A nanobody against a Chroococcidiopsis excisionase

A phenylalanine sits in a loop near the start of this target, an excisionase from Chroococcidiopsis, offering a flat, oily ring for a binder to rest against. Just beyond it runs a strand whose backbone can accept and donate hydrogen bonds. Our binder is a nanobody, a single antibody domain with three variable loops, CDR1 to CDR3.

The target sequence: MKTANRFQEGDRLLPIEIAKTELEAKLGVGWSRKSIKRKIDQGCPFAWKQGIHYIQIGNKLASVNVDAILRELV

The starting nanobody: EVQLQASGGGLVQAGGSLRLSCAASRSLLDFFYNGWYRQAPGKQRELVASIWSDGSTNYPDSVKGRFAISRDNAENTVYLQMNSLKPEDTAVYYCNTVGLDHRAFWGQGTQVTVSS

Backbone model:
């Protein structure tokens, strides 16, 4: 069933500076570093999880699993 | 290609300890991220420990202070030391790695069962 593992073999865990560029190119406005962090902190409109869709160290957004995010939006 | 083999799981009583091992087929110097994840039946896989090439670590509150991740570059092995185990820690534990090309590779799971 597709609810078991959202961080898959071959997924790309990209540094935030690279990830934001790819996400903006594919999805348009609203995917800056600040906007991604706001989505994470508010838990809406998506229920993303640490270690699955993103990695924060302390309060700093370090990396994003762009493939997991794109899979959930498409 | 990277192969990861997780081991060290088993049956343990609450309050006990286990050390999990994740042996890599390549040098750990080829990876900038190593993680331990767990999955209980009917639940999503969740991160329980991560270690970065600069030595930084990260833990969720549910295991912080009880679990410790470490790397042994000479043995190409990542460890998860699990102390003060609880029945809620019962799960299949998986390790992964992310290489310098930023792609993730996963090992097979090892079962940890904590009895009350």
């Amino acid at each position: 069933m597709k609810t078991a593992n959202r961080f898959q073999e071959g997924d790309r865990l990209l540094p935030i500076e690279i990830a934001k560029t790819e996400l903006e190119a594919k999805l348009g406005v609203g995917w800056s570093r600040k906007s991604i962090k706001r989505k994470i902190d508010q838990g809406c409109p998506f229920a993303w999880k640490q270690g699955i869709h993103y990695i924060q160290i302390g309060n700093k957004l370090a990396s994003v699993n762009v493939d997991a995010i794109l899979r959930e939006l498409v | 290609e990277v192969q990861l083999q997780a081991s060290g799981g088993g049956l343990v009583q609450a309050g006990g300890s286990l050390r999990l091992s994740c042996a890599a087929s390549r040098s750990l110097l080829d990876f900038f991220y190593n993680g331990w994840y767990r999955q209980a039946p009917g639940k999503q896989r969740e991160l329980v420990a991560s270690i970065w090439s600069d030595g930084s670590t990260n833990y969720p509150d549910s295991v912080k202070g009880r679990f410790a991740i470490s790397r042994d570059n000479a043995e190409n092995t990542v460890y998860l030391q699990m102390n003060s185990l609880k029945p809620e820690d019962t799960a299949v534990y998986y390790c992964n790695t992310v290489g310098l090309d930023h792609r993730a590779f996963w090992g097979q799971g090892t079962q940890v069962t904590v009895s009350s």

Residues are numbered sequentially along each chain, without an antibody scheme. Every structure and outcome here is a computed prediction, and none is a laboratory measurement.

That phenylalanine is the target's Phe7, and the strand runs from Gly10 to Pro15. In the starting model, the binder's CDR3 lies along this strand, while its framework residues Tyr37 and Trp106 rest against Phe7. CDR1 and CDR2 reach a second target strand around Ile55. A script makes each candidate by substituting residues in the parent sequence, the best binder so far.

Relative to the starting parent sequence, Tyr33 to Phe, Asn96 to Asp, Arg103 to His and Phe105 to Ile probably bind far worse. The candidate has no reliable position on the target, so its new contacts are unknown. In the parent, Arg103 hydrogen bonds to the backbone of the target's Gly10 and lies against its Arg12. Histidine is shorter and may not manage both, but any of the four substitutions could be responsible.

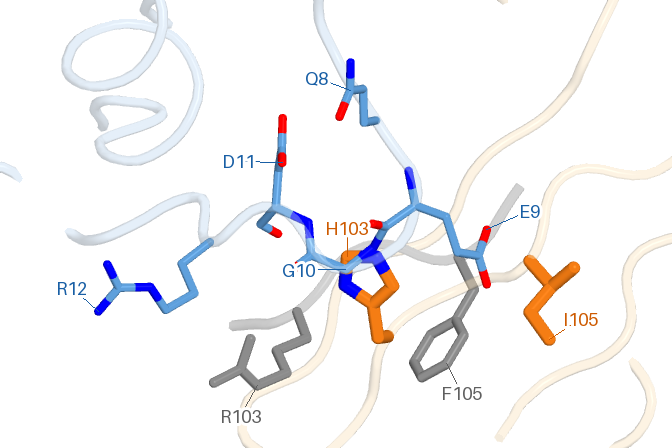
Arg103 to His and Phe105 to Ile, laid onto the parent's pose near target Glu9, Gly10 and Arg12, with old side chains gray, new ones orange and target residues blue. The close-ups each come from a single predicted structure, whose polar contacts are dashed; the text counts only contacts that most of the models share.

Checked computationally, Phe32 to Val with Val98 to Ile looks like a large downgrade, with no dependable binding position. Both parent residues meet the target's Leu13, Phe32 only faintly and Val98 closely. Isoleucine keeps valine's oily character but adds a carbon, which could crowd a snug contact.

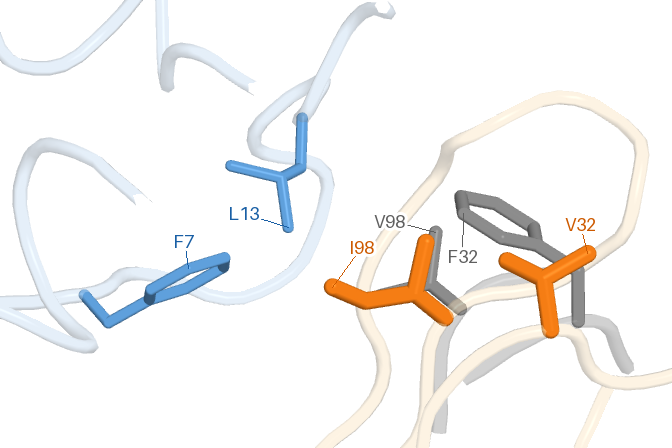
Val98 to Ile and Phe32 to Val beside target Phe7 and Leu13.

Next come Phe32 to Leu and Asn34 to Met, and this candidate is predicted to bind worse, again without a settled pose. Phe32 merely grazes the target's Leu13 and Asn34 has no consistent target contact, so the contacts do not explain the decline.

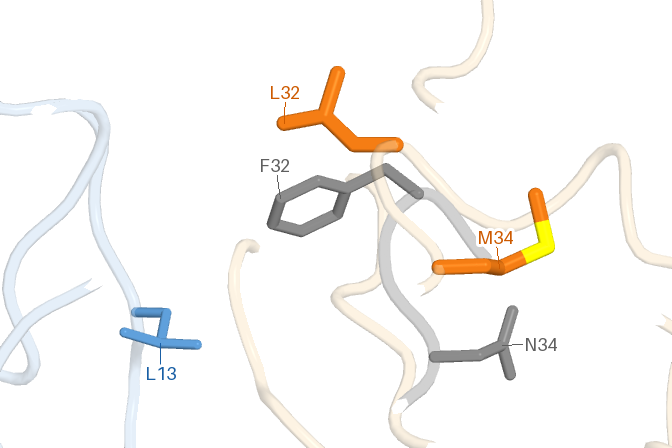
Phe32 to Leu and Asn34 to Met near target Leu13.

The form with His102 to Trp and Arg103 to Gly is expected to grip far less tightly, and cannot be placed with confidence. His102 hydrogen bonds to the backbone of the target's Leu13 and rests on its Leu14 and Pro15. A bulky ring here, next to a flexible glycine lacking arginine's contacts, may unsettle CDR3's pairing with the strand.

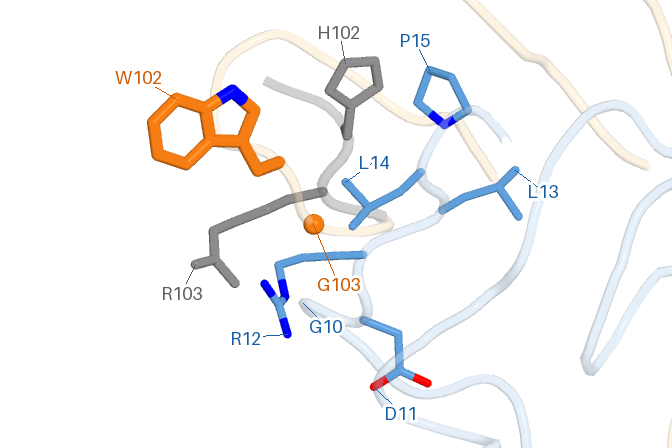
His102 to Trp and Arg103 to Gly, laid onto the parent's pose along target Gly10 to Pro15.

Versus the parent sequence, Ser56 to Thr with Phe105 to His binds better in the prediction. Phe105 only brushes the target's Glu9, whereas histidine hydrogen bonds to it, a sensible pairing of polar ring and acid. In CDR2, Ser56 has no lasting contact, but threonine, with its extra methyl group, reaches the target's Ile57. The binder's Arg103 also settles against target Gly10. Either substitution could supply the gain, and both enter the parent sequence.

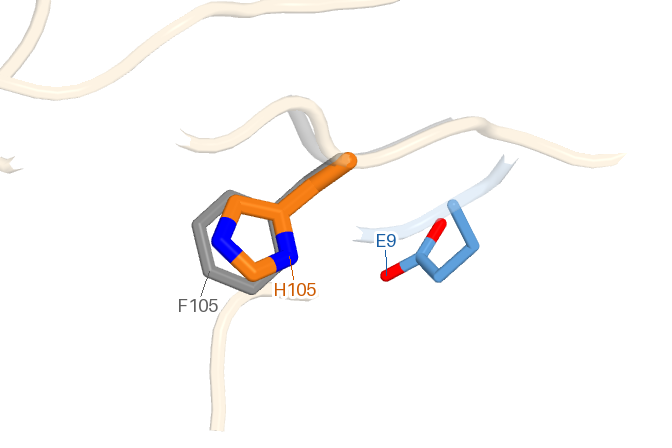
Phe105 to His beside target Glu9.

Following Tyr33 to Val and Ala104 to Gln, the binder is predicted to hold much more weakly, with no clear pose. In CDR1, Tyr33 spans the target's Leu13 and Ile55, a reach valine probably lacks. Ala104 touches target Phe7 while its backbone bonds to Gly10 and Asp11, and such close pairing may leave little room for glutamine.

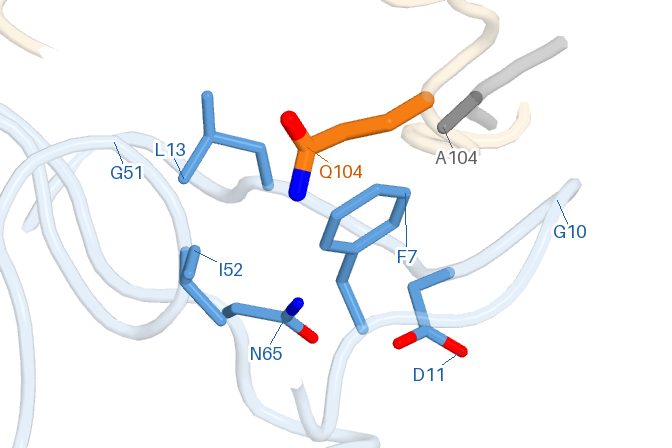
Ala104 to Gln among target residues including Phe7, Gly10 and Asp11.

Relative to the parent sequence, Ala104 to Ser with His105 to Phe probably binds far worse, and its placement is uncertain. Phenylalanine cannot make histidine's hydrogen bond to the target's Glu9. Yet the starting binder docks with Phe105, which casts some suspicion on serine, whose hydroxyl may sit poorly beside the target's Phe7.

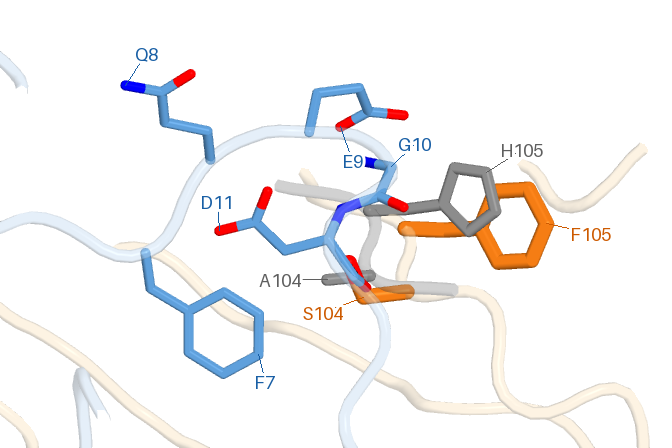
Ala104 to Ser and His105 to Phe along target Phe7 to Asp11.

Tested in silico, Phe32 to Tyr, Tyr33 to Val, Val98 to Ile and Arg103 to Asn look like a steep step down. No credible complex emerges. Three of the replaced residues lie around the target's Leu13, and the fourth bonds to its Gly10. Val33 and Ile98 have each appeared in a weaker candidate already, though never alone.

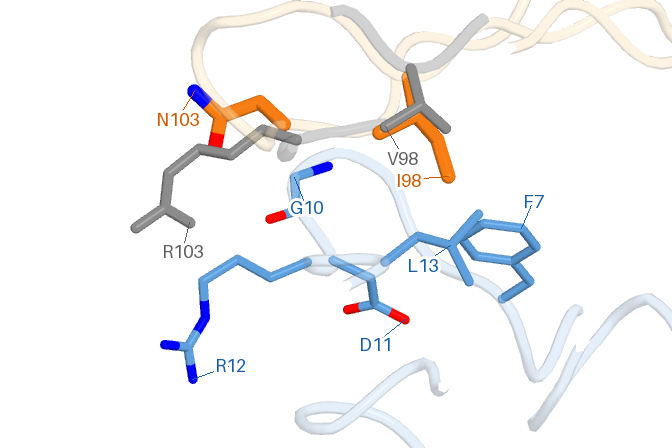
Val98 to Ile and Arg103 to Asn, laid onto the parent's pose near target Gly10, Arg12 and Leu13.

Take Tyr33 to Gly, Asn96 to His, Val98 to Pro and Ala104 to Leu: predicted binding is far worse, with no stable placement. Glycine removes the ring covering the target's Leu13 and Ile55, proline constrains the CDR3 backbone, and leucine adds bulk beside target Phe7. Any of these could be enough.

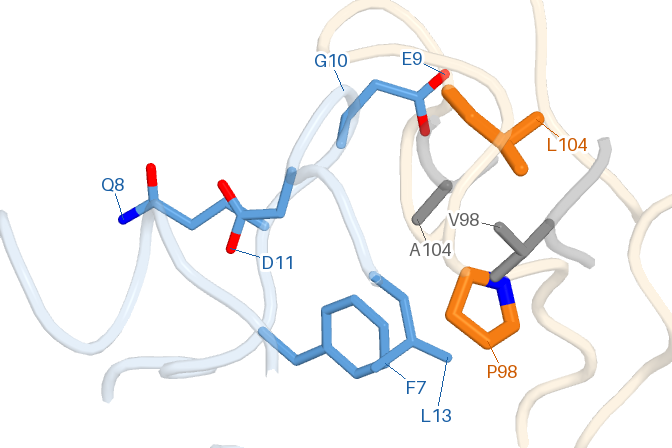
Ala104 to Leu and Val98 to Pro, laid onto the parent's pose near target Phe7, Asp11 and Leu13.

The candidate with Phe32 to Ile, Asn58 to Gln, Val98 to Ala and His105 to Asn is modelled as gripping much less tightly. Its pose is unresolved. Alanine offers the target's Leu13 less surface than valine does. The two polar swaps alter side-chain length, which may break Asn58's bond to the backbone of target Gln56 and His105's bond to target Glu9.

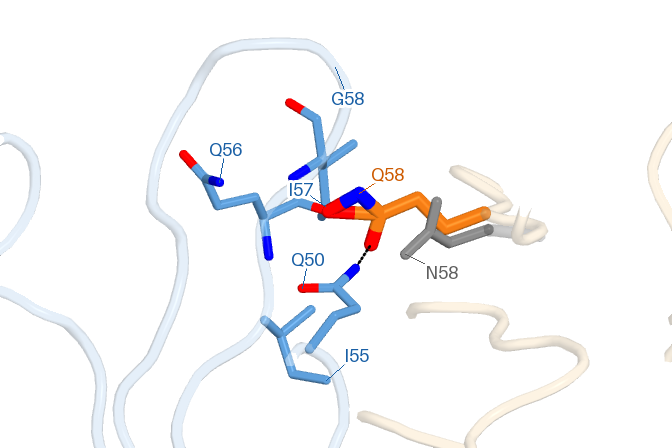
Asn58 to Gln near target Gln50, Ile55, Gln56 and Ile57.

Against the parent sequence, Tyr33 to Trp, His102 to Lys, Arg103 to Thr and His105 to Lys are computed to bind far worse. Lysine might seem a natural partner for the target's Glu9, but with no trustworthy pose there is no evidence of a salt bridge. The candidate also gives up the histidine ring over target Leu14 and Pro15, and arginine's long reach.

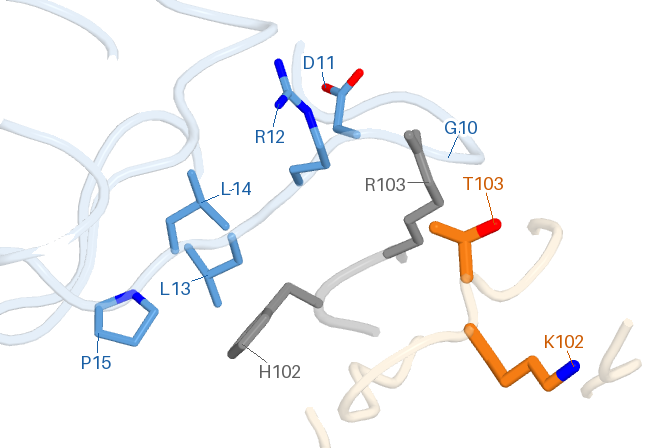
Arg103 to Thr and His102 to Lys, laid onto the parent's pose along target Gly10 to Pro15.

After Asn58 to Leu and His102 to Tyr, the binder is expected to hold the target more tightly. Tyr102 keeps the backbone pairing with the target's Leu13, though histidine's additional bond there goes. Its longer side chain covers target Leu14 and Pro15 and now reaches Ile18 in a helix. Leu58 trades a hydrogen bond to target Gln56 for light touches on Gln50, Ile55 and Gln56. Broader nonpolar contact plausibly outweighs the lost bonds, and both substitutions carry forward.

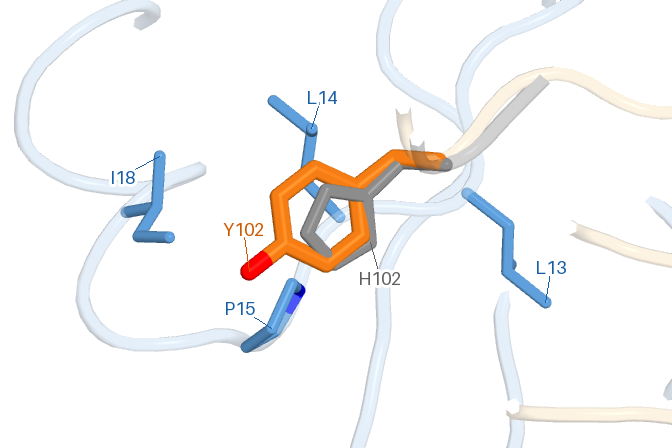
His102 to Tyr with target Leu13, Leu14, Pro15 and Ile18.

Relative to this new parent sequence, Tyr102 to Leu with Arg103 to Tyr probably binds far worse, leaving no firm pose. Leucine is oily but may fall short of the target's Ile18, while a rigid tyrosine is unlikely to copy Arg103's bond to target Gly10. Removing the positive charge near target Arg12 brings no evident rescue.

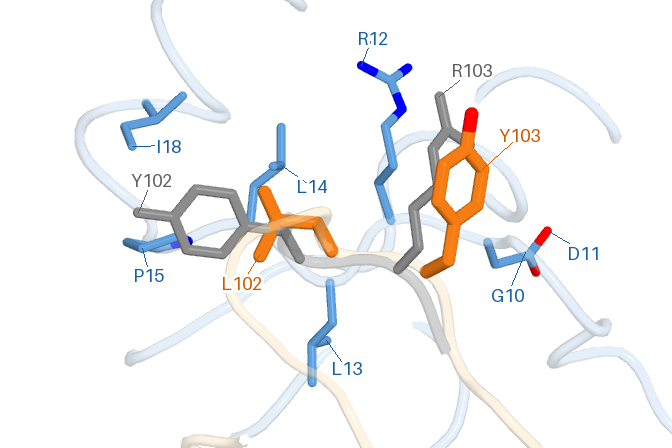
Tyr102 to Leu and Arg103 to Tyr, laid onto the parent's pose near target Gly10, Arg12, Pro15 and Ile18.

Checked computationally, Phe32 to Arg, Tyr33 to Phe, Trp52 to Ile and Ala104 to Gly look like an upgrade. Phe33 still covers the target's Leu13 and Ile55, so the hydroxyl seems dispensable. Gly104 keeps the backbone bonds to target Gly10 and Asp11 but no longer touches Phe7. The binder's Tyr37 also leaves that ring, while its Asn96 moves against it and its Trp106 gains target Asn5. Perhaps losing a methyl group lets CDR3 seat differently.

Position 32 makes no steady contact before or after. Ile52 only skims the target's Ile57, where tryptophan covers Ile55, Ile57 and Ala62, so the contacts explain the gain only partly. All four substitutions join the parent sequence.

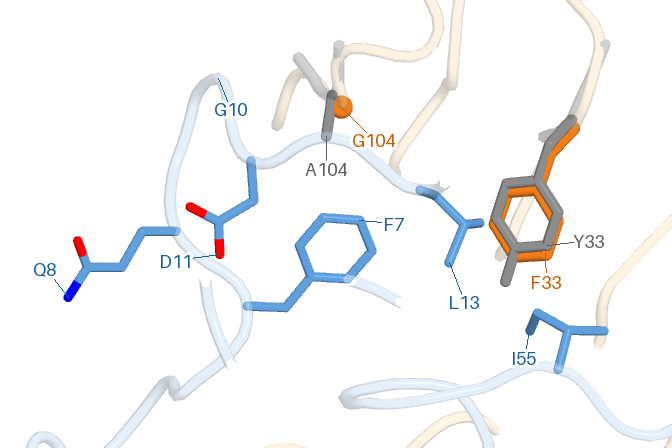
Ala104 to Gly and Tyr33 to Phe with target Phe7, Gly10, Asp11, Leu13 and Ile55.

With Phe33 to Tyr and Tyr102 to Phe, the prediction is much weaker binding and no convincing pose. The candidate just adds one hydroxyl and removes another. Earlier parents accommodate Tyr33, and Tyr102 shows no side-chain hydrogen bond to the target, so the contacts leave this result unexplained.

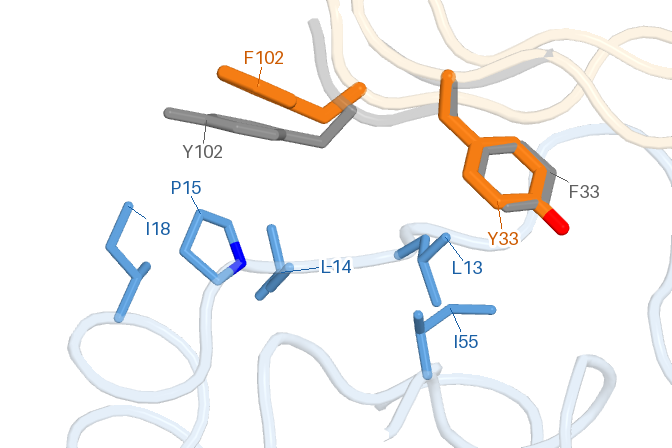
Tyr102 to Phe and Phe33 to Tyr, laid onto the parent's pose near target Leu13, Pro15, Ile18 and Ile55.

The form carrying Asn96 to Asp and His105 to Asp is predicted to grip far less tightly, and finds no definite position. Asn96 lies against the target's Phe7, a poor setting for a charge. His105 bonds to the target's Glu9, which would likely repel aspartate.

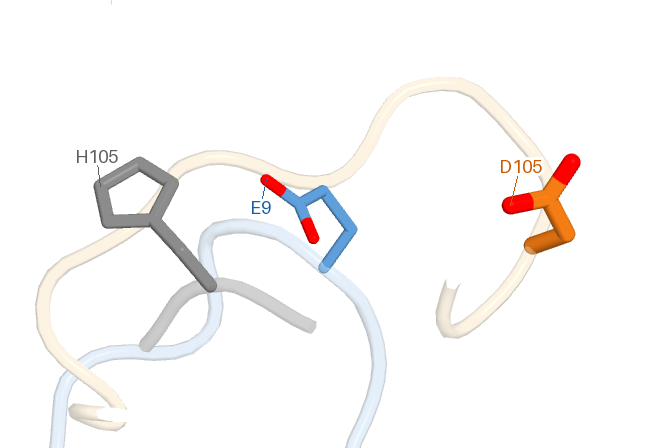
His105 to Asp, laid onto the parent's pose beside target Glu9.

Versus the parent sequence, Tyr102 to Arg with Arg103 to Ser is modelled as binding far worse, without a reliable pose. The positive charge moves toward the target's nonpolar Leu14, Pro15 and Ile18, and serine is probably too short to replace arginine's contacts with target Gly10 and Arg12.

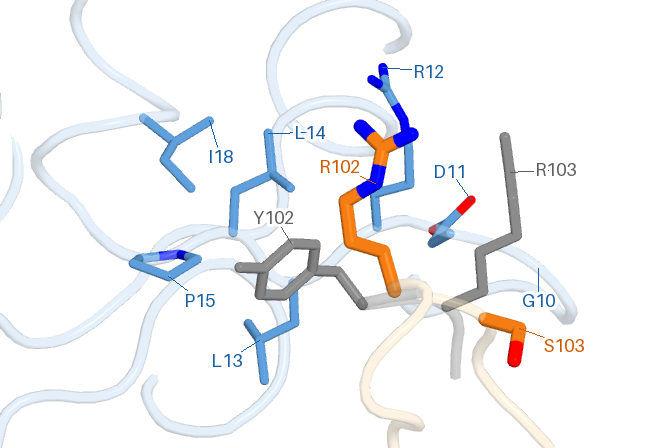
Tyr102 to Arg and Arg103 to Ser, laid onto the parent's pose near target Gly10, Arg12, Pro15 and Ile18.

Following Phe33 to Ile, Leu58 to Tyr, Tyr102 to Trp and Gly104 to His, the binder is expected to attach much more weakly. Its position is again uncertain. Phe33's ring is gone, and bulkier residues replace Leu58, now resting on the target's Gln50, and both CDR3 residues that pair their backbones with the target strand. Crowding is a plausible cause.

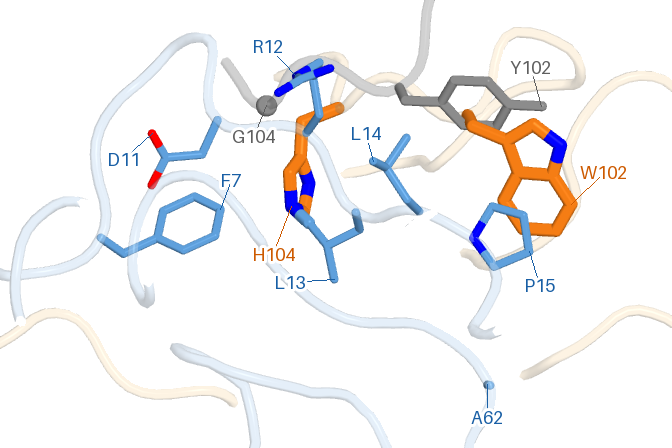
Tyr102 to Trp and Gly104 to His near target Phe7, Asp11, Leu13 and Pro15.

The best design overall is therefore the parent sequence carrying Arg32, Phe33, Ile52, Thr56, Leu58, Tyr102, Gly104 and His105. It is predicted to bind far better than the start, with a confidently modelled interface.

Its sequence: EVQLQASGGGLVQAGGSLRLSCAASRSLLDFRFNGWYRQAPGKQRELVASIISDGTTLYPDSVKGRFAISRDNAENTVYLQMNSLKPEDTAVYYCNTVGLDYRGHWGQGTQVTVSS

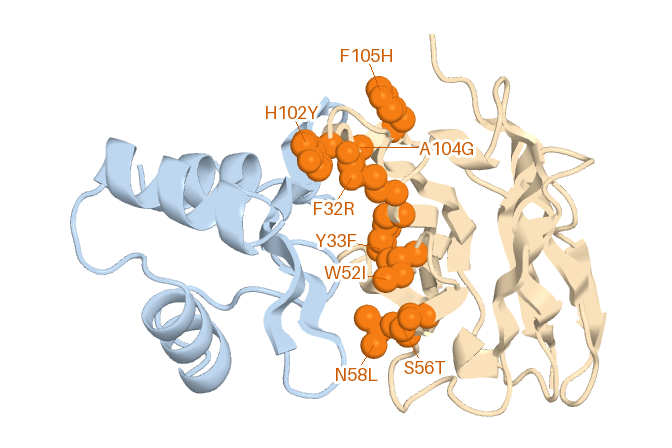
The final complex, with the target pale blue, the binder pale orange and side chains that differ from the start as orange spheres.

Because substitutions always come in groups, the lessons for single positions are inferences. The predictions favor a CDR3 that pairs its backbone with the target's Gly10, Asp11 and Leu13. Along it, they favor tyrosine at 102 to cover target Leu14, Pro15 and Ile18, arginine at 103 despite the nearby like charge, glycine or alanine at 104, and histidine at 105 to bond with target Glu9.

Around that core, the binder's Phe33 and Val98 cover the target's Leu13, while its Asn96 and Trp106 meet target Phe7. Thr56 and Leu58 add contact with target Ile57 and Gln50, and the unchanged framework residues Tyr37, Gln44, Arg45 and Leu47 hold the target's loops. The predictions argue against anything larger than alanine at 104, acids at 96 or 105, losing the ring at 33, and replacing Val98 or Arg103. What they favor is close backbone pairing, flanked by nonpolar side chains of just the size to fit.